Researcher: This site on an SMI1/KNR4 family protein from Streptomycetaceae mixes acidic helices with loops bearing arginines and aromatic rings. How does a minibinder cover the greasy parts while giving the charged groups partners or access to water?

The target sequence is: MGEGERETWTTEEFGTSHEGAVGVLLADGSVPAPVFFDMSSGGGGQTVSQWSTYNGRYPRVPRAAALRAVCSCGWTGPAHELDWDQIGDQALAEAAGGTADTCAQNWDTHTSEVDRSAIPLPETFTELLAQLVTEIETLAKTSPLAALRAARQLEVTAARVAYWPAHEARQDTDPEEAANALGLDEDAARKLMARFGDWSPYR

The starting binder, 78 residues long, is: MSSKDAITPEQMALLLKDLEAAAKSFLRRKLMQLEKEKKRSKTFSALIDKMKKAQIKKELPSFIQFHLSLIYYFYNAN

Predicted complex (target, then binder):
């Protein structure tokens, strides 16, 4: 479906469980196929689904009727219709750049809602984590090795303290519920719980 | 190559403009994302800027290569 190359967006926490992009809708409401071009008589081709490609001005390139944010989780944002009388002969990427920016903002809102729907953490934890990040970043300005050591200690500590919660969640929590609580897809959530749940504190 | 894919000189000129516009549009959104990340980390803003600009440069050649492929394809069709 979105198999062609295109601009995509992710966040660090949710990774590819929420990968956003600008999606195209044709006049009939369908999603166009990615565009394939054979780069020569014997060479490989390139498959592209970048929204700015769909201007209807070249052979086999359909014209976008609307743009919308889409996400790998299946979420889609509101459609923003394109006014081709206003676009005229302009490059679609130029004429609809603002519409694409709006799509990116729609996706930012979507990931904020994913964050709010995930299992909440105590505000004090969030504040402590932000303070640790600030301290490591400050330390890195004068002592990169000390900052690296601090980050390594955080990595080791996270693995150690997550062992029993991951083990228990994997056994006692419905996979879909766990995924929703973490803001991940089920496969990503399963892999996270397996990674921490297999780590023994008595190594 | 196929004669049904032939384009006019005017369409070729538009394809070149499409390449420039697509690169600028992609760069603008990546720079907007970079500015958001710099605001989140004042301590590292200069390093984030350098690292993200290097990442954007890598992605920009790939994106431009797509549009060069379009130009090459339509050139061979003519």

Modeller: The binder begins with two helices and adjoining loops laid against that surface. Every structure here, and every gain, loss or lack of change, is computed rather than measured.

Researcher: What does D18M do to the starting design?

Modeller: Binder Asp18, in the first helix, hydrogen-bonds to target Asn55 and Tyr58. The substitution is predicted to impair binding severely. No reliable bound arrangement emerges, probably because methionine cannot replace the carboxylate's hydrogen bonds.

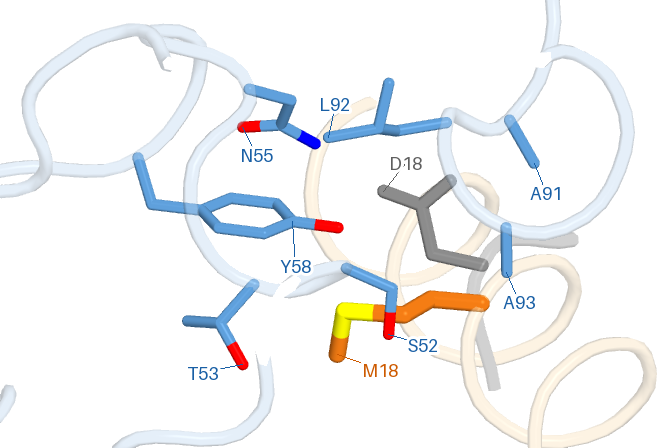
D18M is shown near target Asn55 and Tyr58, with the old side chain gray, the new one orange and target residues blue. Here and below, any dashes link polar atoms that lie close in one sampled model; the discussion ignores those that don't recur across predictions.

Researcher: How about A22L+R28I, in the same helix?

Modeller: Binder Ala22 grazes target Ser52 and Ala93. Binder Arg28 forms a salt bridge with target Asp101 and lies against Gly97, hydrogen-bonding to its backbone. This pair is predicted to impair binding greatly, leaving the binder's placement uncertain. Lost polar contacts or crowding by leucine could be responsible.

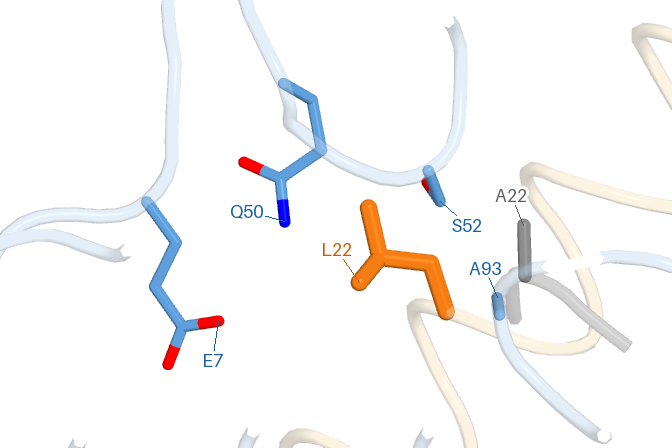
A22L is shown with target Glu7, Gln50, Ser52 and Ala93.

Researcher: What happens with T43D+S69K?

Modeller: Binder Thr43, in the connecting loop, rests against target Glu137 and Lys141, while Ser69, in the binder's second helix, meets target Met39. Predicted binding is essentially unchanged, so neither substitution is kept. The aspartate only brushes Lys141, the lysine only brushes Met39, and binder Phe44 loses contact with target Ala140. The original contacts may contribute little here.

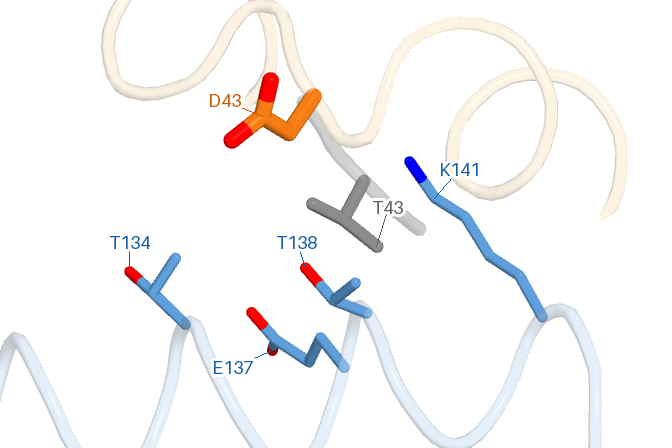
T43D appears beside target Glu137 and Lys141.

Researcher: And A22G alone?

Modeller: This removes the binder methyl group near target Ser52 and Ala93. Binding is predicted to stay about the same, and the start remains the running best. Glycine still grazes Ala93, while binder Phe66 trades target Phe37 for Gln50. The methyl seems dispensable.

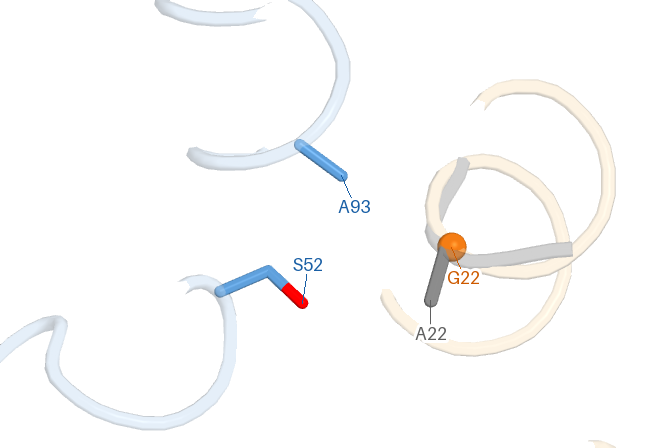
A22G is drawn with target Ser52 and Ala93.

Researcher: What comes of D18R+F66Q?

Modeller: Binder Asp18 has its hydrogen bonds to target Asn55 and Tyr58, and Phe66, in the binder's second helix, lies against target Phe37, Gln46 and Val48. Together the substitutions are predicted to impair binding sharply, with no dependable complex. Reversing a charge and removing an aromatic surface could each be costly, but their shares cannot be separated.

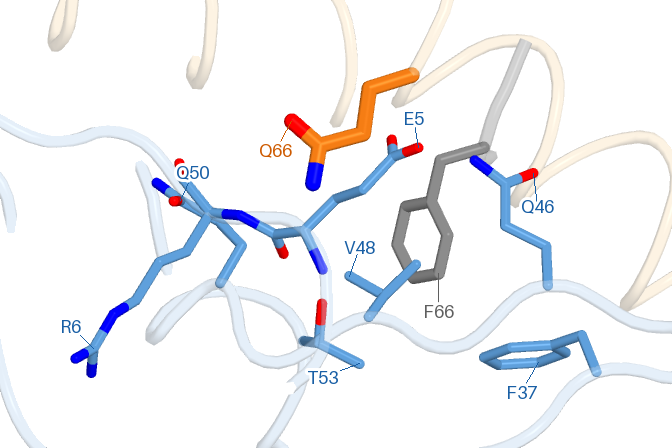
F66Q is shown among target residues including Phe37, Gln46 and Val48.

Researcher: How does A21T fare?

Modeller: Binder Ala21, in the first helix, lightly touches target Ala91, Ala93 and Glu94. Threonine is predicted to impair binding severely, and the binder has no convincing placement. A beta-branched side chain may fit poorly so close to the target, and it also favors a helix less than alanine does.

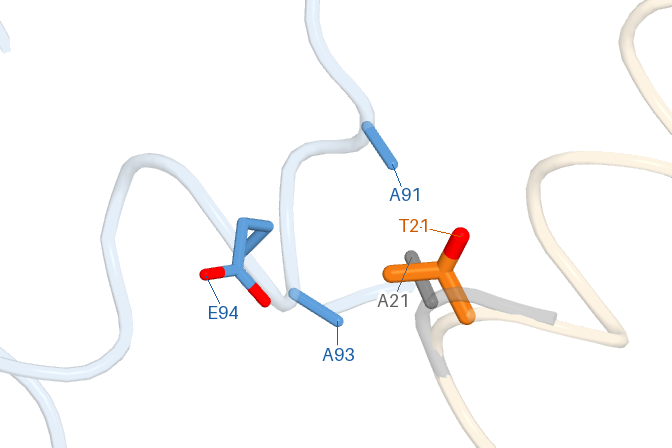
A21T appears with target Ala91, Ala93 and Glu94.

Researcher: What about S69N?

Modeller: Binder Ser69 sits against target Met39. The substitution is predicted to improve binding, and this candidate becomes the running best. Asparagine contacts target Gln46, and binder Tyr73 now covers Met39. Meanwhile, binder Ser62 loses its hydrogen bond to target Glu5, and binder Phe66 leaves target Phe37. An aromatic ring against methionine plausibly outweighs those losses, an arrangement the earlier lysine candidate does not gain.

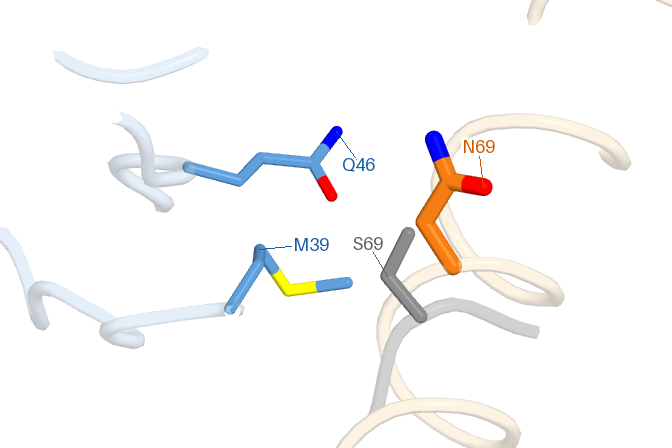
S69N is shown with target Met39 and Gln46.

Researcher: With Asn69 carried forward, what does F66V+F74Y do?

Modeller: Binder Phe66 now contacts target Glu5, Val48 and Gln50. Further along the helix, binder Phe74 nestles against target Phe37, Tyr58 and Pro59. The pair is predicted to impair binding, and the new contacts cannot be assigned reliably. Valine may lack the reach of a ring, or tyrosine's hydroxyl may be awkward to bury.

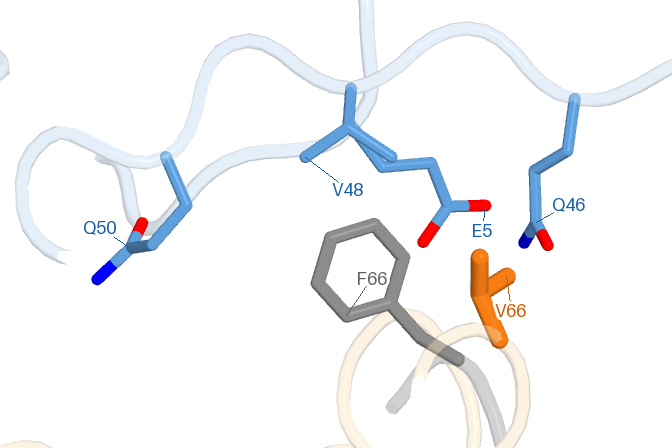
F66V is laid onto the earlier design's pose, beside target Glu5, Gln46, Val48 and Gln50.

Researcher: And A21L+F44W?

Modeller: Binder Ala21 rests on target Ala93, and Phe44, in the binder's connecting loop, on target Glu137 and Ala140. Enlarging both is predicted to impair binding greatly, with no trustworthy bound structure. Taken with A21T, this suggests little room at position 21, although tryptophan may also contribute.

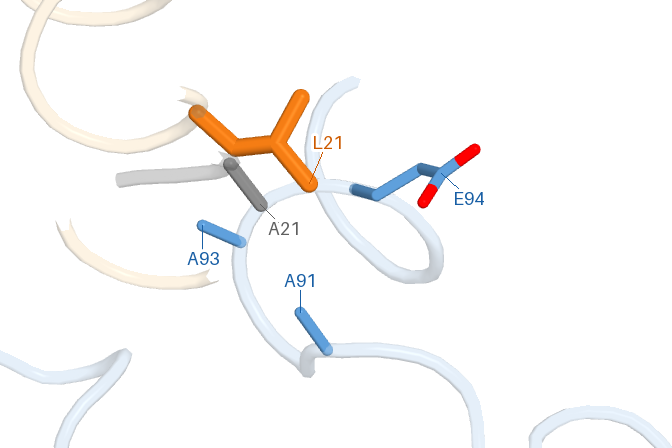
A21L is drawn beside target Ala91, Ala93 and Glu94.

Researcher: What is the effect of A22M+F74A?

Modeller: Binder Ala22 still skims target Ser52 and Ala93, and binder Phe74 meets target Phe37, Tyr58 and Pro59. These substitutions are predicted to impair binding, and the docking becomes uncertain. Alanine would leave that hydrophobic patch less covered, while methionine might crowd the first helix against the target. Either could explain the result.

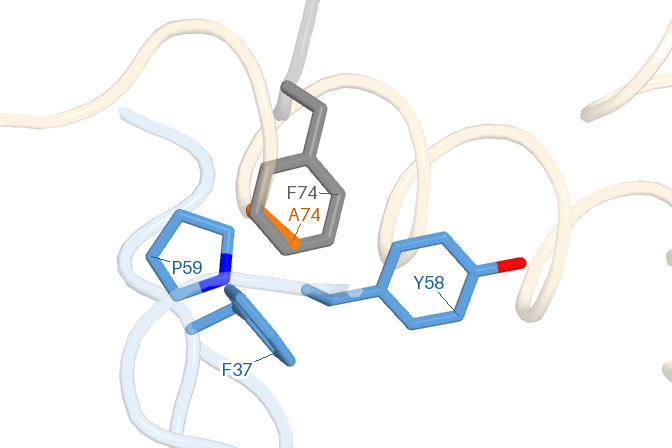
F74A appears with target Phe37, Tyr58 and Pro59.

Researcher: What does the charge reversal K4E do?

Modeller: Lys4, in the binder's N-terminal loop, has only a glancing contact with target Pro59. Glutamate is predicted to improve binding and joins Asn69 in the running best. Its own contact stays marginal, while binder Phe44 gains target Val133 and binder Ser41 loses a hydrogen bond to target Glu137. These contacts do not clearly explain the gain, though a negative charge may suit nearby target Arg60.

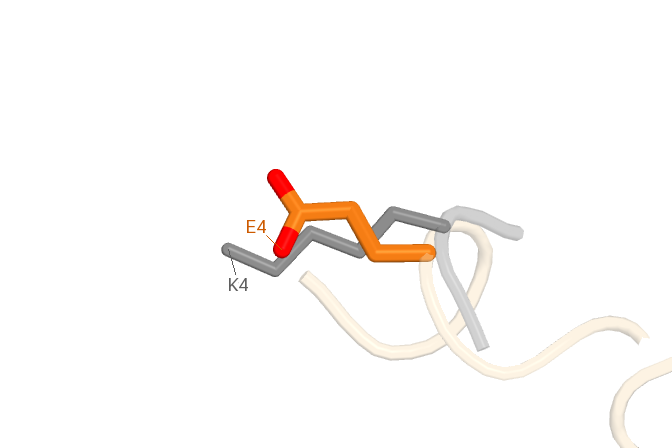
K4E is shown with no target residue close enough to be drawn.

Researcher: How does S45T+L47N compare with that?

Modeller: Binder Ser45 and Leu47 lie where the connecting loop enters the second helix, and neither touches the target consistently. Changing both is predicted to improve binding, so both are carried forward. Each new side chain contacts target Glu137, with Thr45 donating a hydrogen bond. Binder Ala21 also settles against target Ala93 and Glu94, although binder Phe44 loses target Val133 and binder Glu37 approaches the like-charged target Glu12. Polar partners for Glu137 probably help, but neither substitution can take the credit alone.

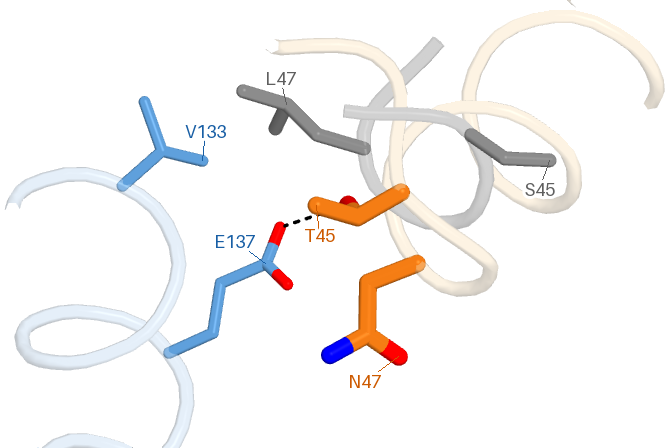
S45T+L47N is drawn with target Val133 and Glu137.

Researcher: What about Q33D?

Modeller: Binder Gln33, in the first helix, lies against target Trp9 and Trp107 and hydrogen-bonds to the backbone of target Ala104. Aspartate is predicted to impair binding. It retains only a faint contact with Trp9, and binder Leu14 loses target Tyr58. The likely trouble is that aspartate is shorter and lacks the amide needed to donate to a backbone carbonyl.

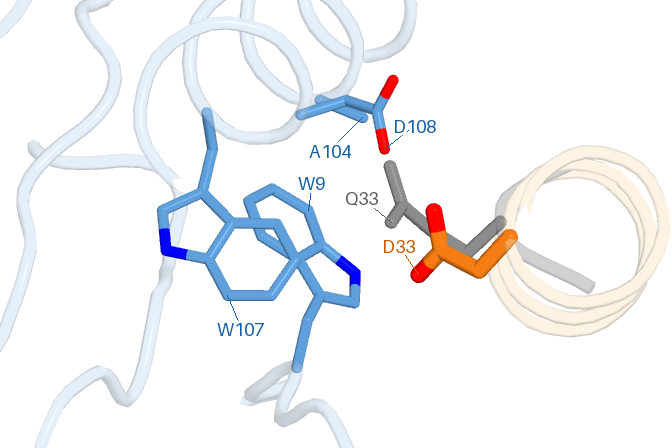
Q33D is shown with target Trp9, Ala104, Trp107 and Asp108.

Researcher: And I48T+P61A?

Modeller: Both sit in the binder's second helix, where Ile48 grazes target Val133 and Glu137 and Pro61 makes no lasting contact. This candidate is predicted to improve binding greatly and becomes the running best. Thr48 merely brushes Glu137 and Ala61 has no steady partner, so local contacts do not explain it.

Farther away, binder Glu4 gains a salt bridge to target Arg60. Target Arg57 gains a salt bridge from binder Asp18 and contact with binder Leu15, but loses its backbone hydrogen bond with binder Gln11. Target Tyr58 loses its contact with binder Leu14 and its hydrogen bond with Asp18. Replacing proline may regularize the helix and reseat the binder, though threonine's part cannot be separated.

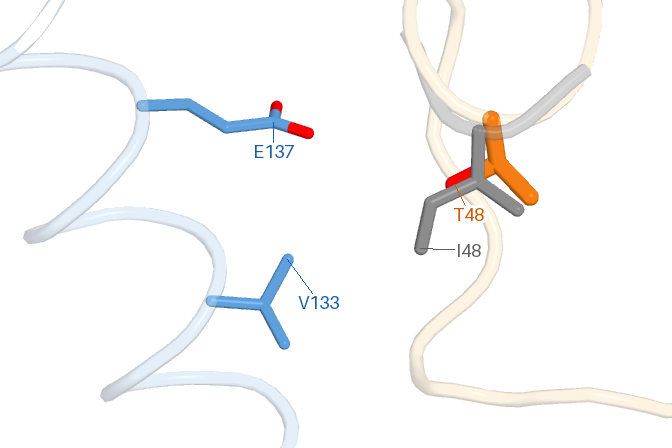
I48T appears beside target Val133 and Glu137.

Researcher: What happens with F66R+F74H?

Modeller: Binder Phe66 now covers target Gly4, Glu5, Gln46 and Val48, while binder Phe74 remains against target Phe37, Tyr58 and Pro59. Replacing them is predicted to impair binding. Arginine hydrogen-bonds to Gln46 and keeps those neighbors except Gly4, and histidine keeps Tyr58 and Pro59 but loses Phe37.

Binder Asp18, Gln33 and His67 gain contacts with target Ala91, Trp9 and Val48, respectively. However, binder Asp5 and Leu14 part from target Phe37 and Arg57, and Gln33 loses its hydrogen bond to target Ala104. Poorer hydrophobic coverage may outweigh the additions.

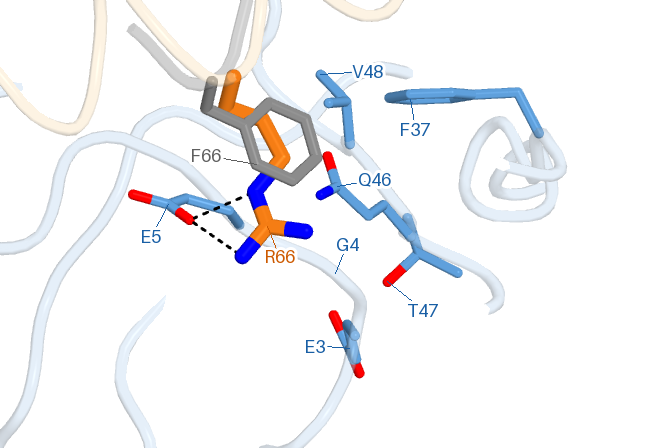
F66R is drawn among target residues including Gly4, Glu5, Gln46 and Val48.

Researcher: Which candidate is best overall?

Modeller: The one carrying K4E+S45T+L47N+I48T+P61A+S69N. That combination is predicted to improve binding greatly over the start, and its interface is modelled with confidence.

Its sequence is: MSSEDAITPEQMALLLKDLEAAAKSFLRRKLMQLEKEKKRSKTFTANTDKMKKAQIKKELASFIQFHLNLIYYFYNAN

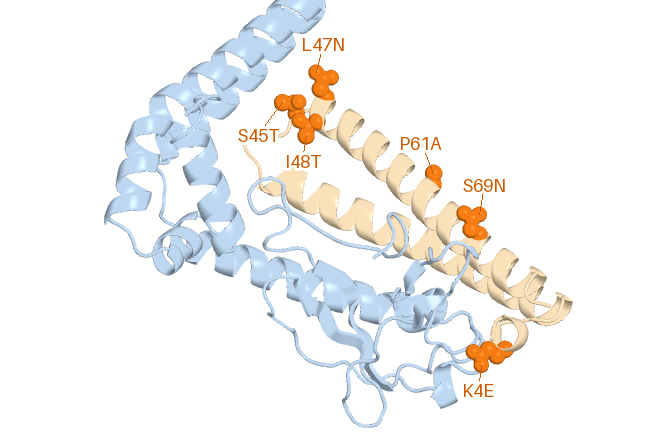
The whole final complex shows the target in pale blue and the binder in pale orange, with side chains that differ from the start as orange spheres.

Researcher: What does this target want from a binder?

Modeller: The predictions favor acidic binder residues facing the target's arginine-bearing loop: Glu4 and Asp5 for target Arg60, and Asp18 for target Asn55 and Arg57. Elsewhere the charges run the other way, with binder Arg28, Arg29 and Arg40 serving the acidic surface of target Glu7, Asp101 and Asp108. Neutral hydrogen-bond donors also fit, with binder Gln33 reaching the backbone of target Ala104, and binder Thr45 and Asn47 meeting target Glu137.

On the binder's second helix, the favored arrangement has Asn69 alongside Phe66, Leu70, Tyr73 and Phe74, which together cover target Phe37, Met39, Val48, Tyr58 and Pro59. Binder Thr48 and Ala61 are favored as a pair despite little direct contact.

The predictions argue against methionine at binder position 18, threonine at 21 and aspartate at 33. Less firmly, since the evidence comes from paired substitutions, they favor avoiding bulk at 21 and 22 and keeping phenylalanine at both 66 and 74.